# Nanobody variants against RmoA

The target was the bacterial protein RmoA: MAETVYQARRRFYLLRFRRSRNPDTLEKMYESMRDRGQVPPEDTAAFEAAADHRRAELASGRIWDKIPPHVWQYVK

The starting nanobody, numbered sequentially along its chain, was: QLQLVESGGGLVQAGGSLRLSCTASGSPFSMGWFRQGPGKEREFVAVILIGSGYTYYVDSVKGRFTISRDNAKNTLYLQMNSLKSEDTAVYYCAAISRSSFDYMYWGKGTRVTVSS

Folding the sequences together gives this model.
């Protein structure tokens, strides 16, 4: 199969989070989407995973298709 | 790799209760329940975020179903109360691992039948 529903939703949120260029902007975007009801409950896992993915990218200074295991140590 | 083993499905009368369990190996980032009714697509039921403990539910089960987790045993529960015929479905445990965010891991499902 090409892409699962989960993978498609995670990518949708990740591409939006990639508009952020620093952690403060990322967290404001994350909170805004969460608090304004822009995340249906069924997307919760994808949304949270995408936010963590972008946190890891900002912490490492690189864009990653897949976060290397050692990079996760830089994310809360 | 996460492995998920579900149990607790069965036949129950409308208005009754049932408790589903799912044991996960590994360290999940989130765990949840989905269900697939006859002739329907698989739908979201509930999720718990392991780190924060926050829970989210589809509107049709709010107030009737409770998702919870025993962190020490990596076991996810779904307490289903006030069951209705429309709750009849195969219930699937699902989980995501931080090490493999690309994949949602699925159990094989446990059947719940609510008779009227």
């Amino acid at each position: 199969m090409a892409e699962t529903v989960y993978q498609a939703r995670r990518r949708f949120y990740l591409l939006r989070f990639r508009r952020s260029r620093n952690p403060d902007t990322l967290e404001k975007m994350y909170e805004s989407m969460r608090d304004r009801g822009q995340v249906p409950p069924e997307d919760t896992a994808a949304f949270e995973a995408a936010a963590d993915h972008r946190r890891a990218e900002l912490a490492s200074g690189r864009i990653w298709d897949k976060i290397p295991p050692h990079v996760w140590q830089y994310v809360k | 790799q996460l492995q998920l083993v579900e149990s607790g499905g069965g036949l129950v009368q409308a208005g009754g209760s049932l408790r589903l369990s799912c044991t996960a190996s590994g360290s999940p980032f989130s765990m949840g329940w989905f269900r697939q009714g006859p002739g329907k697509e698989r739908e979201f039921v509930a999720v718990i975020l392991i780190g924060s403990g926050y829970t989210y539910y589809v509107d049709s089960v709010k107030g009737r179903f409770t998702i919870s987790r025993d962190n020490a045993k990596n076991t996810l529960y779904l307490q289903m109360n006030s069951l209705k015929s429309e709750d009849t479905a195969v219930y699937y445990c699902a989980a995501i691992s931080r090490s493999s965010f690309d994949y949602m891991y699925w159990g094989k499902g446990t059947r719940v039948t609510v008779s009227s």

All structures here were predicted, and the rankings were computed from those models rather than measured.

## The binder loops facing target D52, W72 and Y6

Trial 1 introduced R98Y/S99T into the binder's CDR3 loop and ranked far worse than the starting design, which served as the parent sequence. Binder R98 had formed a salt bridge with target D52 and lain against target W72, while binder S99 only grazed target K66. The variant could not be placed confidently on RmoA. Tyrosine has no positive charge to offer an aspartate, so loss of the salt bridge was a likely cause, although the paired mutations were not separated.

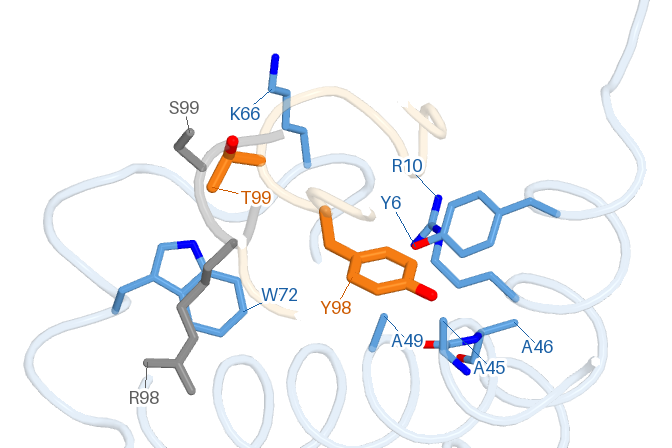
R98Y/S99T is overlaid on the parent pose near target Y6, K66 and W72, with old side chains in gray, new ones in orange and target residues in blue. Only one of the repeated predictions is pictured each time, with dashes for its possible hydrogen bonds; the discussion ignores those that don't recur across predictions.

In trial 2, S30F/F101W also ranked far worse. Binder F101 had made a backbone hydrogen bond to target Y6 and rested against target A49, D52 and W72, whereas binder S30 had only brushed target A45. Both mutations added bulk, and no reliable binding mode emerged. Crowding at either position could have been responsible.

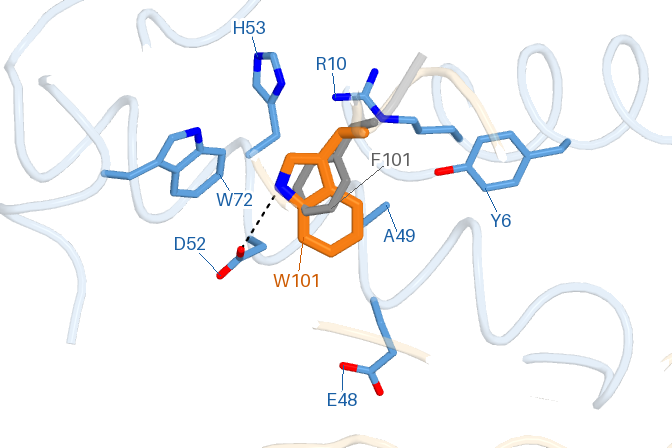
F101W is shown among target Y6, R10, A49, D52 and W72.

Trial 3 made the single mutation R98W, which ranked far worse than the parent sequence. Arginine had reached both target D52 and W72, but with tryptophan the model found no dependable pose. An indole can in principle stack against another aromatic ring, yet that evidently did not compensate for removing the charged partner of D52.

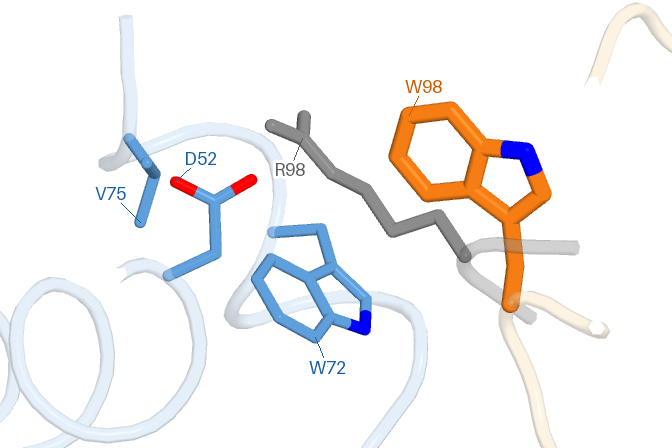
R98W is superimposed on the parent pose beside target D52, W72 and V75.

With R98K in trial 4, the design ranked worse. Lysine kept the positive charge, and the drop was smaller than with tryptophan, but the placement of the binder was still uncertain. Charge alone therefore seemed insufficient. Arginine ends in a flat guanidinium group that can donate paired hydrogen bonds to a carboxylate and lie against an aromatic face, which may have suited target D52 and W72 better than lysine's compact amine.

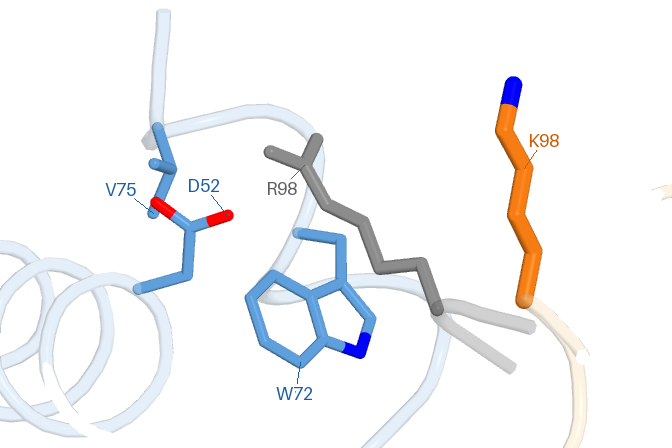
R98K appears with target D52, W72 and V75.

Trial 5, S30W/I96W, ranked far worse. Binder I96 had nestled against target Y6 and A45, and binder S30 had sat at the edge of that same alanine. With tryptophan at both positions, the complex had no well-defined arrangement. Two large rings directed at one patch of helix were probably hard to accommodate, though either alone might have done the damage.

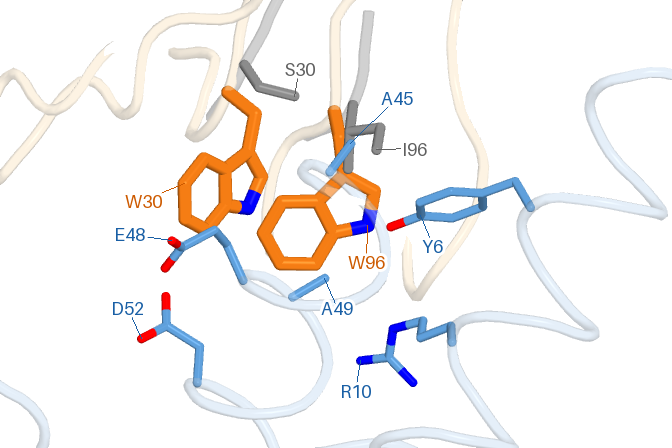
S30W/I96W is shown near target Y6, A45, E48 and A49.

The pair F101S/M104R ranked far worse in trial 6. In the parent sequence, both binder residues had met target Y6, F101 through a backbone hydrogen bond and M104 through side-chain packing. The variant gave no trustworthy pose from which to read new contacts. One mutation removed a ring and the other put a charge in place of a nonpolar contact, and this trial could not apportion the loss between them.

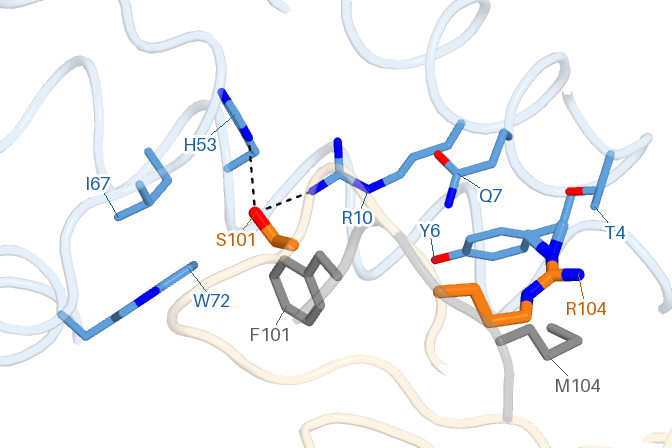
F101S/M104R is drawn with target T4, Y6, Q7, R10 and W72.

R98S, in trial 7, ranked far worse than the parent sequence. Serine can form hydrogen bonds, but it is uncharged and was presumably too short to reach target D52 and W72 as the arginine had. The model no longer settled on an orientation for the binder.

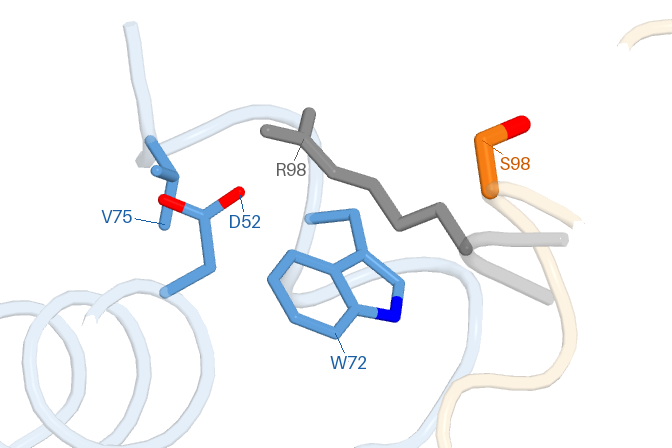
R98S is laid over the parent pose next to target D52, W72 and V75.

Trial 8 combined Y56W/R98I and ranked far worse as well. Binder Y56 had leaned on target P41 and T44, further along the surface from the salt bridge of binder R98. No convincing complex was predicted. Isoleucine cannot pair with the charge on target D52, which could have accounted for the result by itself, so the effect of the larger ring at position 56 remained unknown.

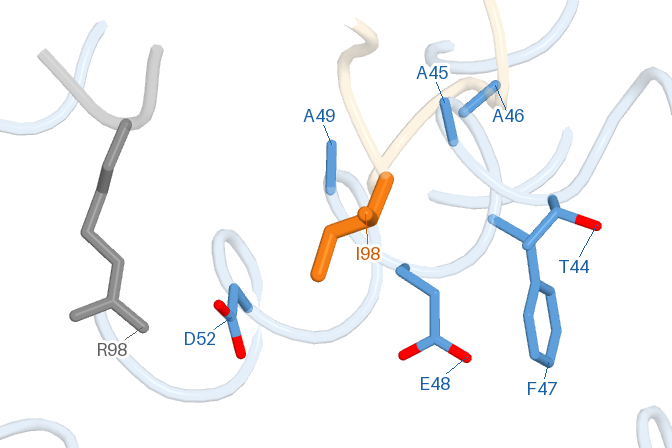
R98I is overlaid on the parent pose along the target helix bearing A45, E48, A49 and D52.

## CDR3, from target Y6 and Q7 across to D52

In trial 9, I96V/M104L ranked far worse than the parent sequence, which was still the starting design. Binder I96 and M104 had both pressed against target Y6, with I96 also touching target A45. Although both replacements were hydrophobic, the binder could not be positioned reliably. Valine is a carbon shorter than isoleucine, and leucine branches where methionine is slender and flexible, so the fit around Y6 may have depended on shape at one or both positions.

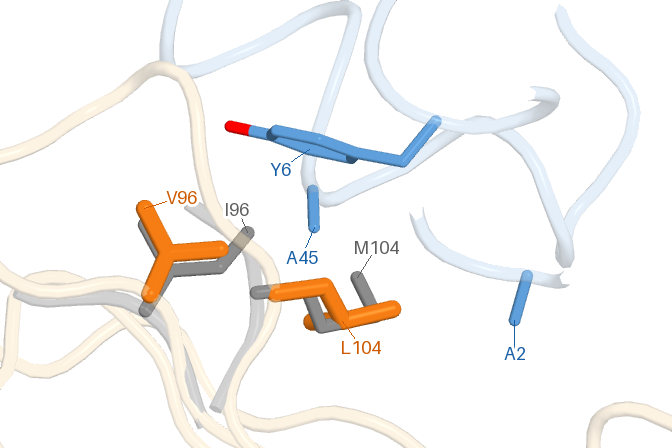
I96V/M104L is shown with target A2, Y6 and A45.

Trial 10 tested D102L, which ranked about the same and was not carried forward. Binder D102 had made a backbone hydrogen bond to target Q7, and L102 preserved it. A main-chain interaction can survive a large change in side-chain chemistry, which probably explained why an acid and a hydrocarbon were interchangeable here.

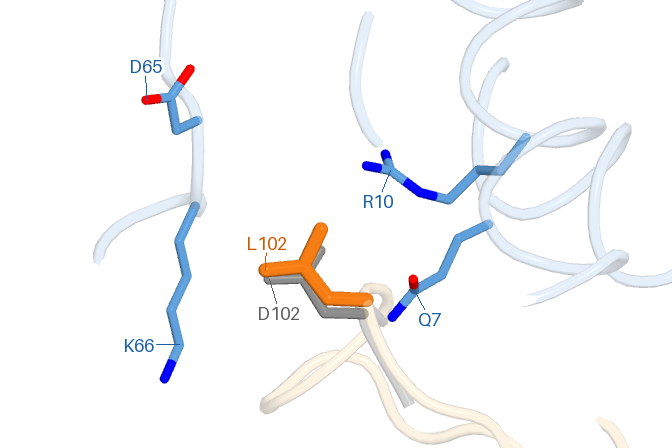
D102L appears beside target Q7, R10, D65 and K66.

The R98G variant of trial 11 ranked far worse. Glycine left no side chain to pair with target D52 or cover target W72, and the prediction yielded no credible binding mode. Extra flexibility in the loop may have added to the cost.

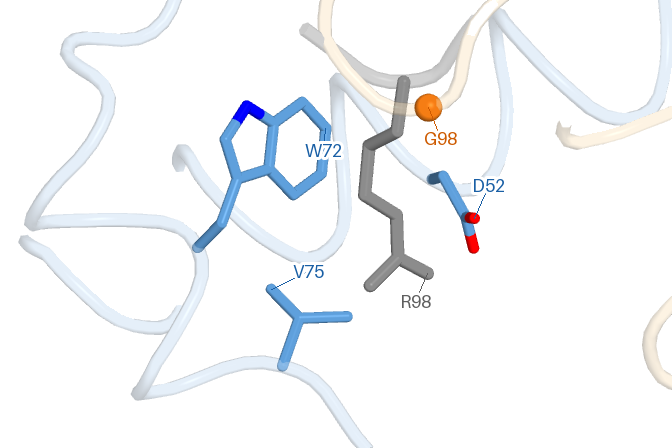
R98G is superimposed on the parent pose with target D52, W72 and V75.

Trial 12 brought in F101V/M104A, and the design ranked far worse. Binder F101 had spanned target A49, D52 and W72, and binder M104 had covered part of target Y6. Shrinking both left the pose unresolved. Reduced packing was a plausible cause, but valine also introduced a branch beside the loop backbone, and neither mutation was tested alone.

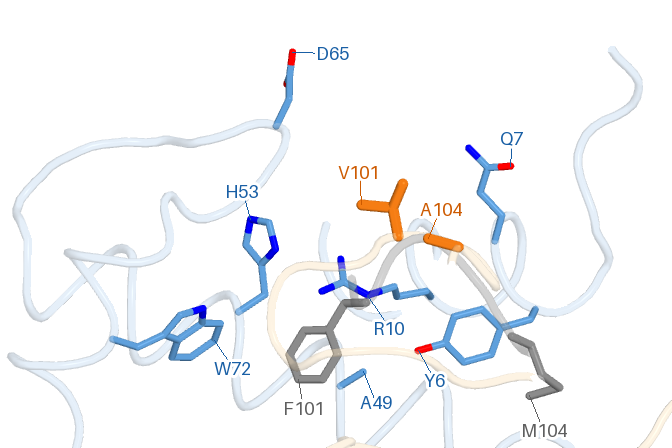
F101V/M104A is drawn among target Y6, Q7, R10, A49 and W72.

## CDR2 and CDR3 near target R34, D52 and R10

Trial 13 placed Y54R in CDR2, ranked far better and became the parent sequence. Binder Y54 had made no consistent contact with the target, whereas R54 lay against target R34. This brought two positive charges close together, which would ordinarily be unfavorable. Arginines can stack their flat guanidinium groups, and that may have helped, but the contact did not readily explain so large a gain.

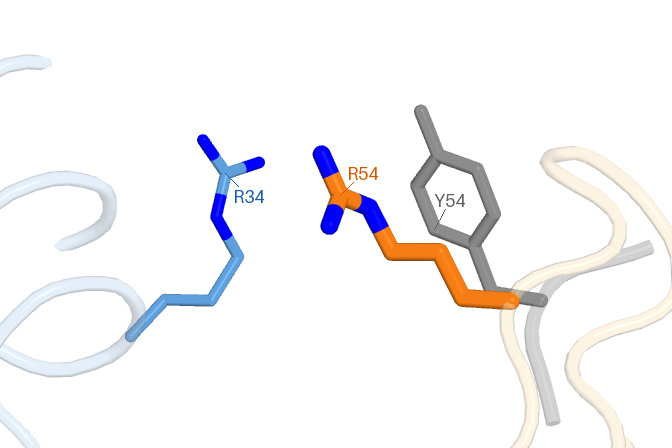
Y54R is shown next to target R34.

Made on this new parent sequence, R98A ranked far worse in trial 14. The methyl group of alanine could not replace the salt bridge to target D52 and was unlikely to reach target W72, and the binder again lacked a dependable placement. Whatever binder R54 contributed, it did not make R98 dispensable.

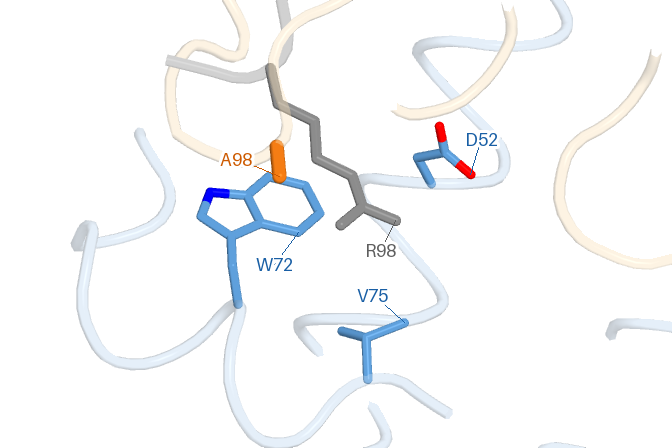
R98A appears with target D52, W72 and V75.

In trial 15, F101S/D102T ranked better, and both mutations joined Y54R in the parent sequence. In the model carrying only Y54R, binder F101 had touched target R10 as well as A49, D52 and W72, and binder D102 had formed a salt bridge with R10. S101 gave up the ring's packing but kept the backbone hydrogen bond to target Y6, and it added both backbone and side-chain hydrogen bonds to R10. T102 lost the salt bridge while retaining the backbone bond to target Q7. Elsewhere, binder Y56 regained a contact with target P41 seen in the starting design.

The new hydrogen bonds to R10 may have outweighed what was lost, although neither mutation could be credited alone. Because F101S was tolerated here, M104R became the likelier culprit in trial 6, with the caveat that the surrounding sequence differed.

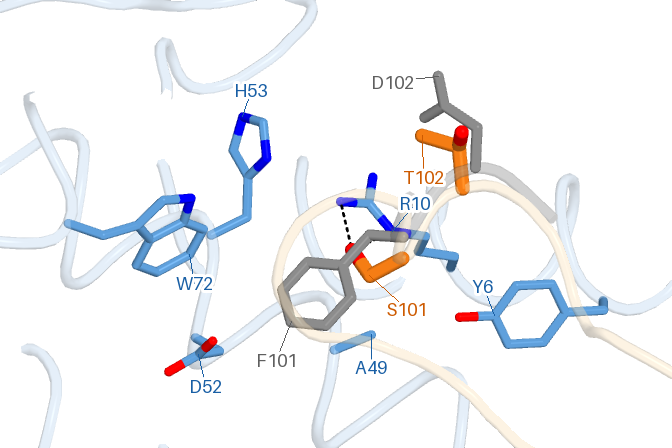
F101S/D102T is shown among target Y6, R10, A49, D52 and W72.

## CDR3 and CDR1 near target K66, E48 and R10

S99D ranked about level with the parent sequence in trial 16 and was not kept. Binder S99 had only skimmed target K66 and W72, and D99 did the same. The new acid formed no salt bridge with the lysine, suggesting that an opposite charge nearby offered little at such a peripheral position.

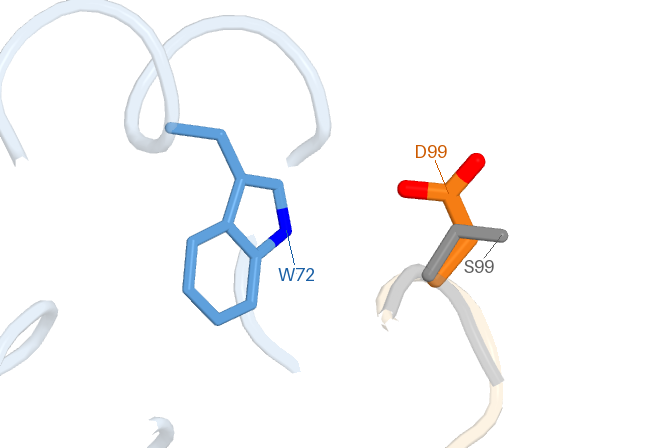
S99D is drawn beside target W72.

Trial 17, F29H/M104V, ranked far worse. Binder F29, in CDR1, had rested on target E48 and D52. H29 stayed against E48 and hydrogen-bonded to D52, while V104 still touched target Y6 as the methionine had. Further away, binder R54 lost its contact with target R34. That loss, or poorer packing by the smaller side chains, may have cost more than the new hydrogen bond supplied, but the two mutations could not be judged separately.

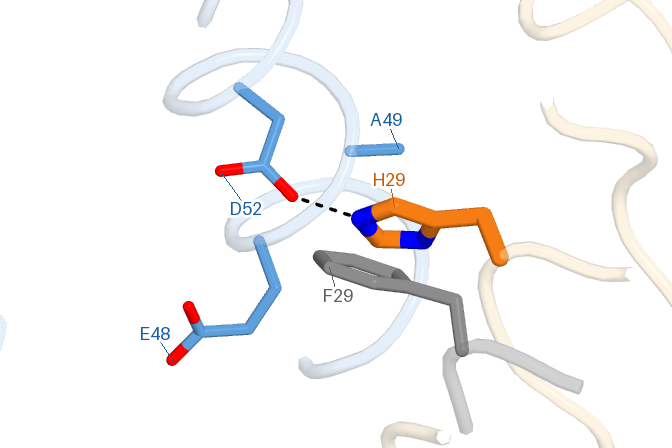
F29H is shown against target E48, A49 and D52.

With S99N/S101V, trial 18 ranked far worse than the parent sequence. Binder N99 kept a glancing contact with target K66 and lost the one with W72. Binder V101 retained the backbone hydrogen bond to target Y6, but exchanged serine's hydrogen bonds to target R10 for packing against R10 and A49. Valine has no hydroxyl to offer the arginine, making position 101 the more likely source of the drop, though a contribution from S99N could not be excluded.

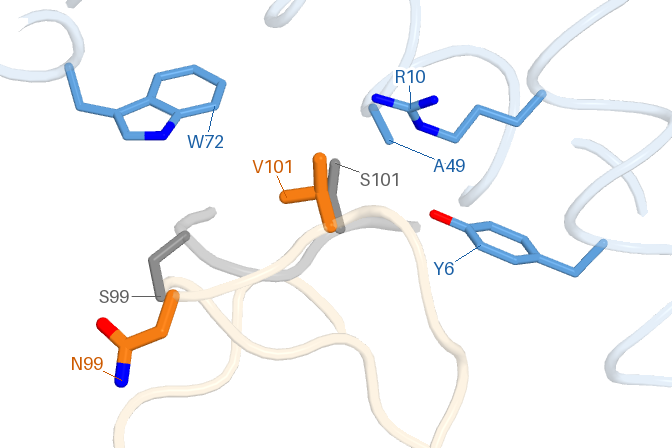
S99N/S101V appears with target Y6, R10, A49 and W72.

## The interface as a whole

The best design came from trial 15, carried Y54R/F101S/D102T and ranked far better than the start, with a confidently predicted interface.

Its sequence was: QLQLVESGGGLVQAGGSLRLSCTASGSPFSMGWFRQGPGKEREFVAVILIGSGRTYYVDSVKGRFTISRDNAKNTLYLQMNSLKSEDTAVYYCAAISRSSSTYMYWGKGTRVTVSS

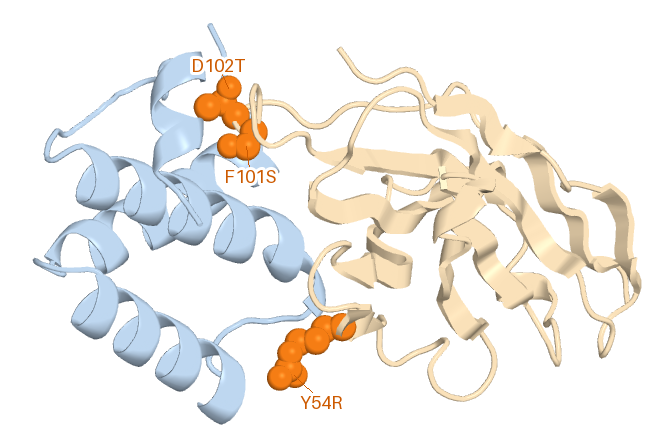
The whole complex is shown with RmoA in pale blue, the binder in pale orange and the Y54R/F101S/D102T side chains as orange spheres.

The predictions most consistently favored arginine at binder position 98, pairing with target D52 and lying against W72. Every replacement ranked lower, including lysine. They also favored arginine over tyrosine at binder position 54, beside target R34, although the reason was unclear. At binder positions 101 and 102 they preferred serine and threonine as a pair, with backbone hydrogen bonds to target Y6, Q7 and R10 and the serine hydroxyl also engaging R10.

Nonpolar and aromatic side chains carried the rest of the modelled interface. Binder I96 and M104 met target Y6, and binder F29 met target E48 and D52. Binder F44, V47, L49 and Y56 covered the target helix from P41 to E48, though their preferences went largely untested. Binder position 99 tolerated aspartate, and position 102 tolerated leucine.

Evidence from paired mutations was less specific, but it argued against bulky rings at binder positions 30 and 96, tryptophan or valine at 101, and histidine at 29. It also favored keeping binder I96 and M104 as they were, since even a conservative pair of replacements beside target Y6 ranked far worse.